Q: The target is nitrogen regulatory protein P-II: MKKIEAIIRETKFQEVKTKLTKLGIRGLTAYEVRGRGEQVGLLREGGNTDDYMSDDLVPKMKLEIVCIEEEVNKITSSIVANAYTGNSGDGKIFIYDVKDVIKISTGKNASQT

The starting nanobody, numbered sequentially along its chain, is: QWQLVESGGGLVQAGGSLRLSCTASGRTISDYTMGWYRQTAGNEREWVAFILPDGVPLYADSVKGRFTISRDNAKNTVYLQMNSLKPEDTAVYYCARLEKFPRTGDAYLYWGQGTPVTVSS

Predicted complex (target, then binder):
Amino acid sequence: MKKIEAIIRETKFQEVKTKLTKLGIRGLTAYEVRGRGEQVGLLREGGNTDDYMSDDLVPKMKLEIVCIEEEVNKITSSIVANAYTGNSGDGKIFIYDVKDVIKISTGKNASQT
Amino acid sequence: QWQLVESGGGLVQAGGSLRLSCTASGRTISDYTMGWYRQTAGNEREWVAFILPDGVPLYADSVKGRFTISRDNAKNTVYLQMNSLKPEDTAVYYCARLEKFPRTGDAYLYWGQGTPVTVSS
């Protein structure tokens, strides 16, 4: 089992959500977060405030999907396809190993078939 | 050196067809998701299609049923068959390679030079 965590632009969330649904990905948790890039706090020499990179956190959407290994490429490629702008702040995708999944309603593990 | 070279663009009448090709040099495409984006002046690049390493295709809604993406790993080439073309399909079409870096969570699209497609009404 794998867990996909994606941080994407708020403005791209609906498109990504819709595409994942059309791929048959039903288990999707999403919530608003605030984040920043690696260029935080830099003020350009010469003092123009339009060039100041704020240390403020900006709104993003975080997506969490638990899936089987065979789905990982399909899901991550779909997220990139629908969230990409080419500009700084497009976000990141993290992929984690998941030892086990327990369905609360049944108490059954994913390893129990 | 890694390079992507597109071909097959041109002028076509609405309802017509074109086949775009993208040939890679330097490294094989076999392990990569490959795809196509398109761009009109003043707009962001729009995703058109991806093809996964195992040959599974993904399409934007605007082209599904009209466009077919395929890959020939032996020729290091990706194709986009575009049928039932509409004036709205007019754009510069870019081949793309998706490279993912699981350790950092980064993903990058590496672009070709683009091939222009014009669909006249």

A: All structures and outcomes here come from computation, not experiment.

Q: The first round changes the binder with T33A, T104D, G105S and L109F. T33 hydrogen-bonds to target S77, L109 rests on target Y84, and T104 and G105 skim the target strand around K92. Keep, cut, or indifferent?

A: Cut; predicted binding worsens. No reliable pose emerges, so no single substitution can be blamed.

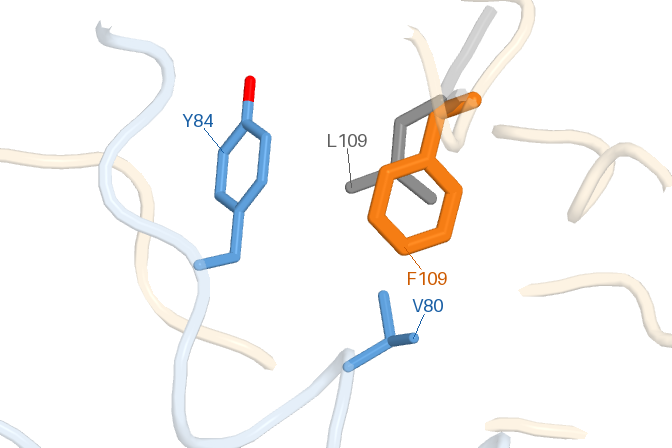
L109F is shown by target V80 and Y84, with the old side chain gray, the new one orange and target residues blue. In every panel, a dashed line is a polar contact in that particular model; the text goes by what most predictions agree on, which may be fewer bonds.

Q: Binder L58 grazes target L23, K74, S77 and S78. Does the L58T variant bind more tightly than the starting design?

A: No; predicted binding is far weaker, and the pose becomes uncertain. Leucine probably covers this helical surface in a way that shorter, more polar threonine cannot.

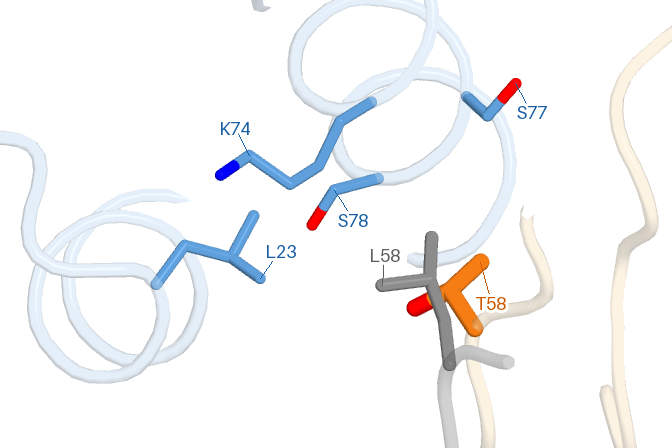
L58T is shown with target L23, K74, S77 and S78.

Q: Binder F50 lies against target S77 and A81, Y59 has a backbone hydrogen bond to target K19, and L109 meets target Y84. Would you expect F50V, Y59D and L109Y to help?

A: Yes, they should help, and this becomes the working design. The pose shifts: V50 retains only A81, D59 keeps the K19 bond, and Y109 reaches target V80 as well as Y84. Binder E44 and R45 gain contacts with the target's loop, while binder D61 loses its salt bridge to target K22. Aspartate may suit the nearby lysines, but its contribution is not isolated.

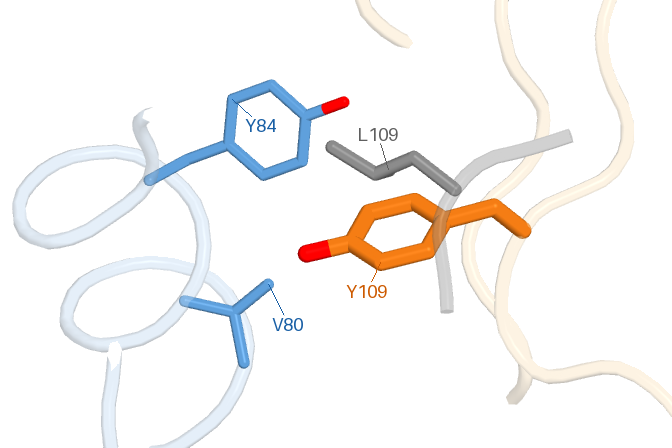
L109Y is shown with target V80 and Y84.

Q: Binder V50 touches target A81, K100 now only brushes target N73, R103 has no stable partner, and Y109 covers target V80 and Y84. Good or bad for binding: V50F, K100I, R103V and Y109L?

A: Good, by prediction, and all four carry forward. The pose shifts again. F50 regains target S77, I100 settles against target T76, L109 keeps Y84, and V103 stays free. The D61 salt bridge to target K22 returns. Isoleucine plausibly suits the methyl group of T76, though the two reversions may also contribute.

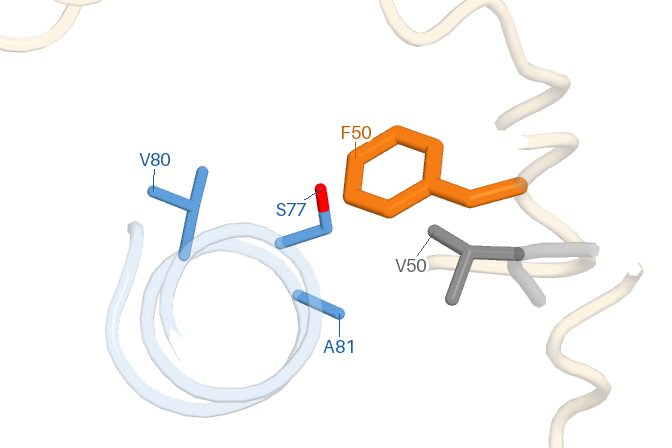
V50F is shown with target S77, V80 and A81.

Q: Binder D59, T104 and G105 make backbone hydrogen bonds with target K19, K92 and I93 respectively, and P102 grazes target F94. What is your call on D59R, P102V, T104I and G105A?

A: Cut; modelled binding worsens sharply, with no dependable pose. Arginine may repel the target's lysines, and alanine may crowd the backbone pairing with I93.

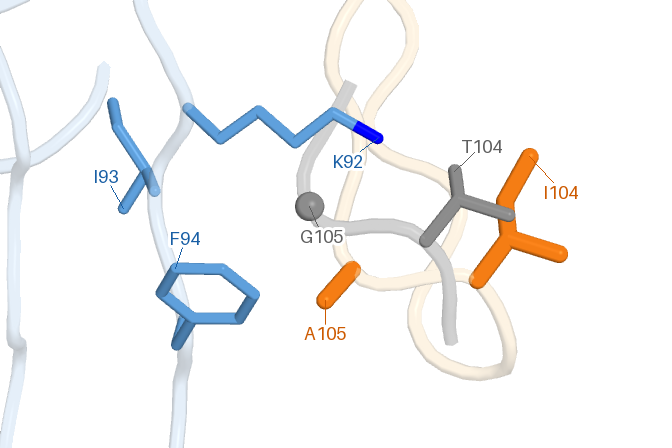
G105A and T104I are shown with target K92, I93 and F94.

Q: Binder P53 skims target N73, G105 pairs with target I93, and D106 forms a salt bridge with target K92 while lying near target E38. Does a variant with P53A, G105A and D106N bind more tightly?

A: No; computed binding is much weaker, and its placement is unclear. Asparagine would ease repulsion from E38 but forfeit the salt bridge, and the glycine is again replaced.

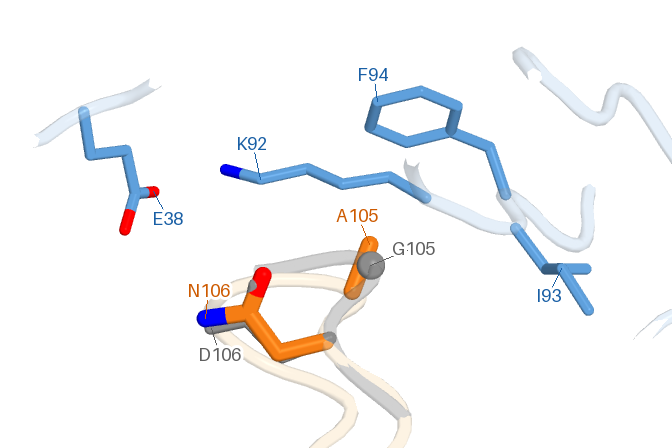
G105A and D106N are shown with target E38, K92, I93 and F94.

Q: Would you expect G105D alone to help, replacing the glycine whose backbone bonds to that of target I93?

A: No, it should greatly hinder engagement. D105 presses against the like-charged target E38, and the backbone bonds to target I93, K92 and K19 disappear. Both charge and added bulk probably disturb a loop that needs to lie close to the strand.

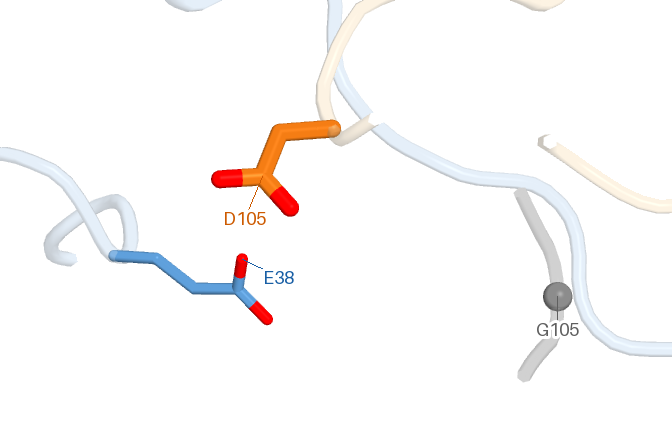
G105D is shown by target E38, with the old binder laid onto the new pose.

Q: Binder F50 and L58 share target S77 and also touch target A81 and L23 respectively. D106 pairs with target K92, and L109 with target Y84. Good or bad: F50S, L58Q, D106L and L109M?

A: Very bad, in the prediction, and no convincing pose forms. Making two hydrophobic contacts polar while removing a salt bridge likely costs too much.

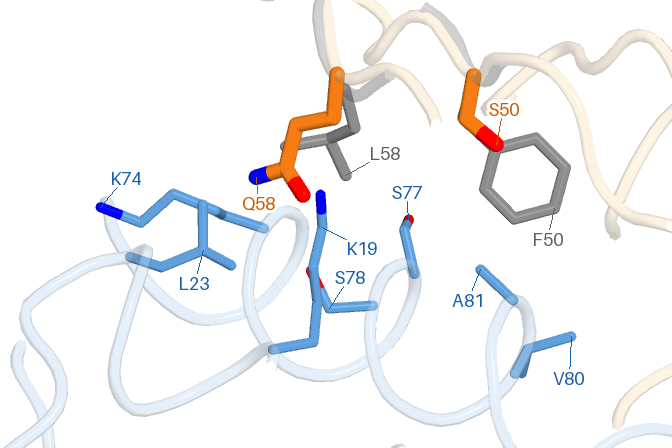
L58Q and F50S are laid onto the earlier design's pose, near target L23, S77 and A81.

Q: Binder I100 leans on target T76, G105 bonds to target I93, and L109 sits on target Y84. Keep, cut, or indifferent: I100V, G105S and L109I?

A: Cut; predicted binding falls steeply, leaving no trustworthy pose. These substitutions look conservative, which suggests that the loop's fit depends on exact shape.

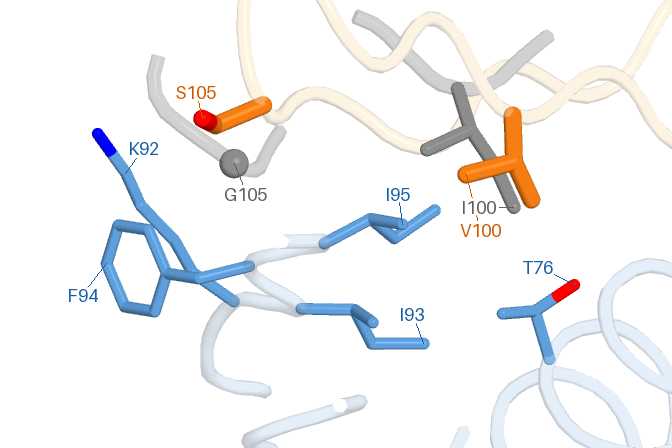
G105S and I100V are shown with target T76 and K92 through I95.

Q: Binder L52 contacts target N73 and K74, L98 contacts target S77 and V80, and L109 contacts target Y84. Do L52K, L98Y and L109I give tighter binding?

A: No; binding is expected to be far weaker, and the pose is unresolved. Lysine would face the positive K74, and tyrosine may be too large for the space against the helix.

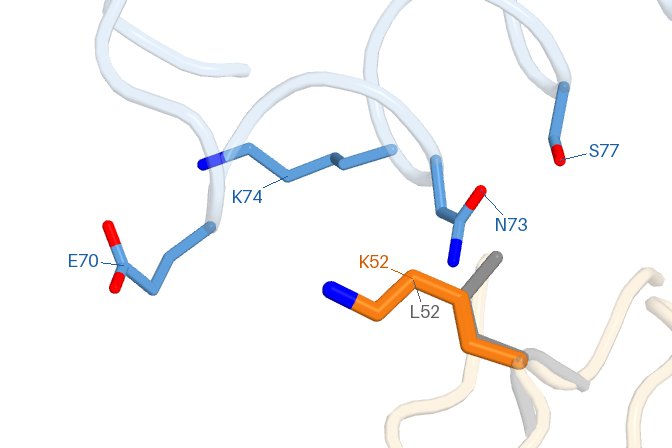
L52K is laid onto the earlier design's pose, near target E70, N73, K74 and S77.

Q: Binder T33 hydrogen-bonds to target S77, T104 has its backbone bond to target K92, and L109 lies on target Y84. Should T33P, T104D and L109F help?

A: No, they should hinder engagement severely. The binder cannot be placed with confidence. Proline removes the hydroxyl at position 33 and constrains the backbone, which is one possible cause.

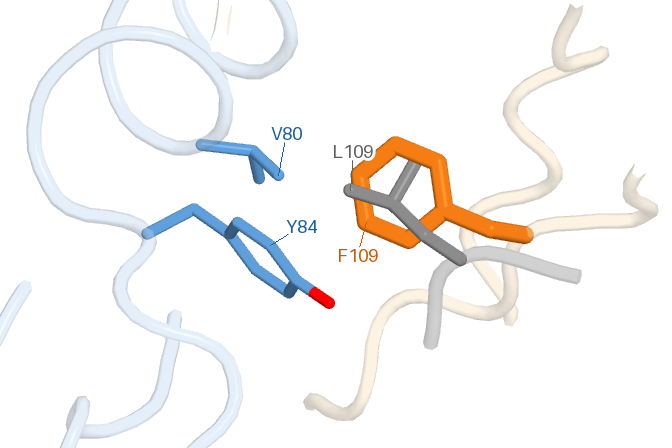
L109F is shown with target V80 and Y84.

Q: Binder F101 has no lasting contact with the target. Good or bad for binding: F101I?

A: Good, as modelled, and it joins the working design. I101 has no lasting contact either, so its contacts do not explain the gain. An indirect effect on loop shape is possible.

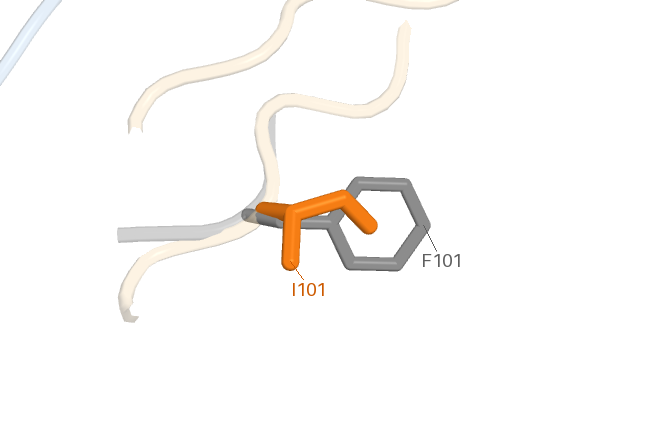
F101I is shown with no target residue close enough to draw.

Q: Binder L58 nestles against target L23 and S77. What is your call on L58E?

A: Cut; predicted binding is much worse, without a credible pose. As with threonine earlier, a polar side chain seems a poor partner for the hydrophobic L23, even with target lysines nearby.

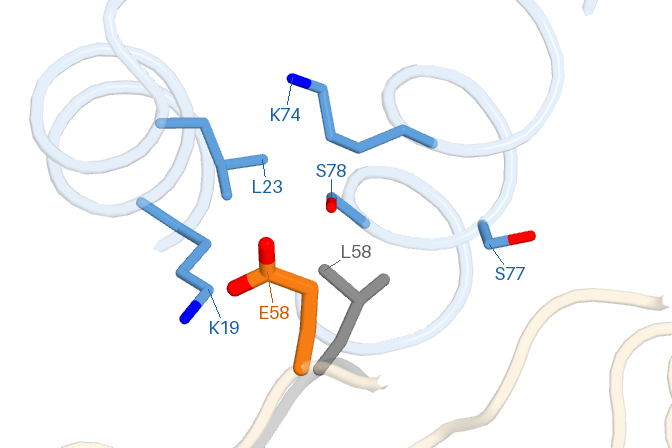
L58E is shown with target K19, L23, K74, S77 and S78.

Q: Binder I100 now spans target T76 and I93. Does the I100V variant bind more tightly than the working design?

A: No; computed binding is far weaker. Valine holds neither contact. With one carbon fewer, it apparently cannot bridge the target's helix and strand.

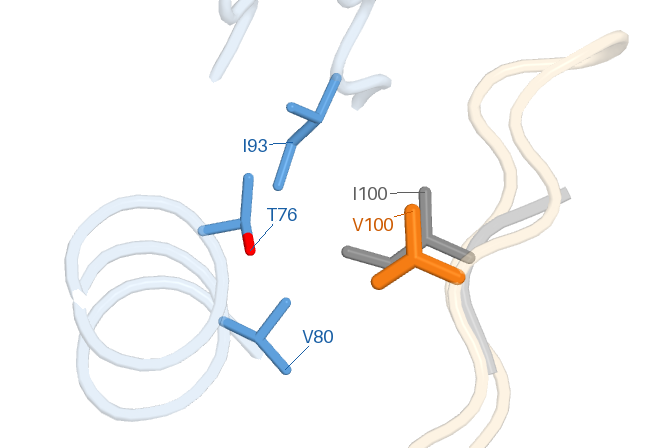
I100V is shown with target T76, V80 and I93.

Q: Binder L52 touches target N73 and K74, while D59 and G105 have backbone bonds to target K19 and I93. Would you expect L52N, D59Y and G105M to help?

A: No, they should hinder it greatly, and no clear pose remains. Methionine could obstruct the close approach that glycine allows, although the other substitutions may share the blame.

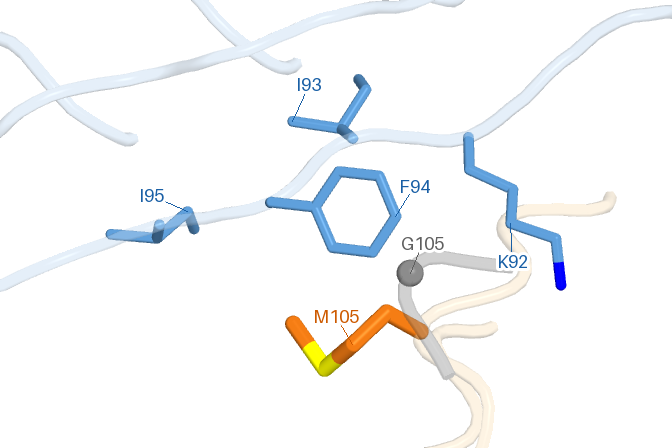
G105M is shown with target K92 through I95.

Q: Binder I100 rests on target T76 and I93, P102 brushes target F94, and T104 bonds to target K92. Good or bad: I100Y, P102L and T104W?

A: Very bad for predicted binding. Y100 touches T76 and hydrogen-bonds to it and to the backbone of target S77, but leaves I93. L102 has no stable contact, and W104 keeps the backbone bond. The new polar bonds may not repay the lost hydrophobic fit.

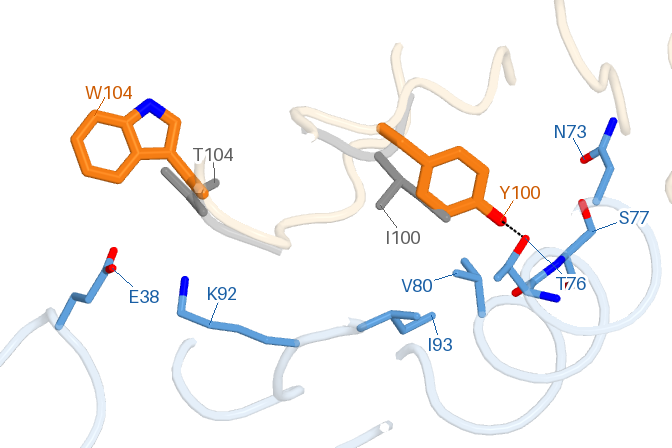
I100Y and T104W are shown with target residues including T76, S77, K92 and I93.

Q: Binder D59 and T104 bond to target K19 and K92, I100 contacts target T76 and I93, and I101 is free. Keep, cut, or indifferent: D59Y, I100F, I101T and T104D?

A: Cut; modelled binding drops sharply. Yet both backbone bonds survive, F100 adds target V80, and T101 stays free. Binder E44 gains a hydrogen bond to target N87, while binder W47 loses target K19. These contacts do not account for so large a decline.

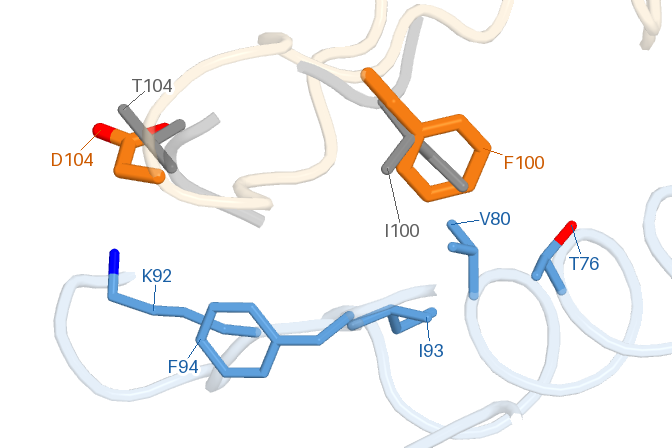
I100F and T104D are shown with target T76, V80, K92, I93 and F94.

Q: Binder L98 sits against target S77 and V80, V103 grazes target F94, and G105 pairs with target I93. Do L98S, V103T and G105S tighten binding?

A: No; it is predicted to be much weaker, with no reliable pose. Serine probably leaves a gap at position 98 and may crowd position 105.

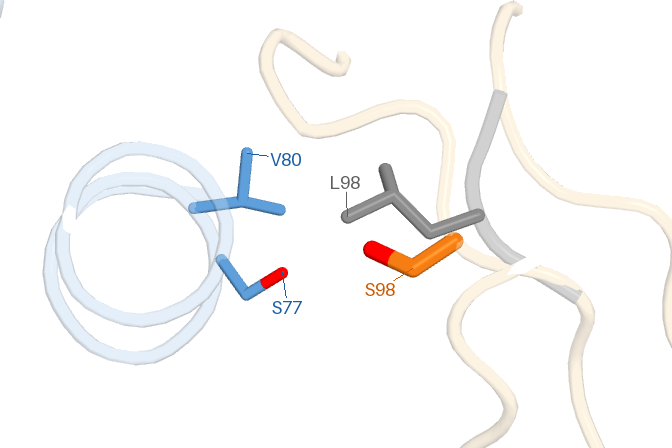
L98S is laid onto the earlier design's pose, near target S77 and V80.

Q: Which design is best overall?

A: The working design after F101I, which differs from the start by Y59D, K100I, F101I and R103V. Its predicted binding is far better than the start's, with moderate confidence in the interface.

Its sequence is: QWQLVESGGGLVQAGGSLRLSCTASGRTISDYTMGWYRQTAGNEREWVAFILPDGVPLDADSVKGRFTISRDNAKNTVYLQMNSLKPEDTAVYYCARLEIIPVTGDAYLYWGQGTPVTVSS

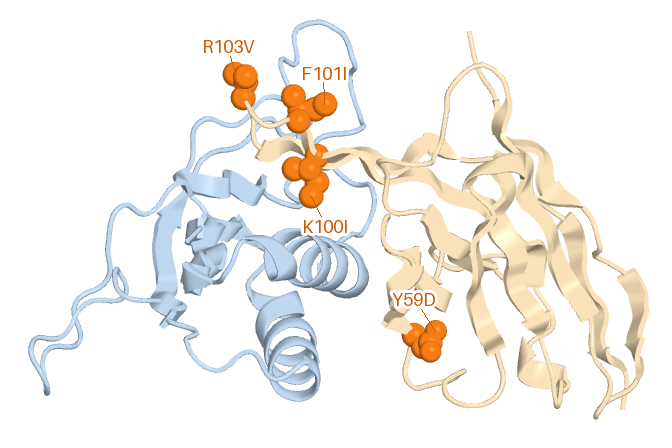
The whole final complex is shown with the target pale blue, the binder pale orange and side chains that differ from the start as orange spheres.

Q: What does this target want from a binder?

A: The predictions favor hydrophobic cover over its helices. Binder W47, F50, L52, L58 and L98 supply it around target L23, K74, S77, V80 and A81, while binder L109 and W111 meet target Y84. At binder position 100, they favor isoleucine, long enough to reach target T76 and I93.

They also favor a loop lying close to the target's strand, with backbone bonds from binder T104 and G105 to target K92 and I93. Binder D61 and D106 provide negative charges for target K22 and K92, T33 hydrogen-bonds to target S77, and D59 has a backbone bond to target K19. Isoleucine is preferred to phenylalanine at binder position 101, despite making no steady contact.

The single substitutions argue against a polar residue at binder position 58, shortening at 100, and aspartate at 105 beside target E38. Every variant that replaces G105 or puts an aromatic ring at 100 also fares worse, though most of that evidence comes from combined substitutions.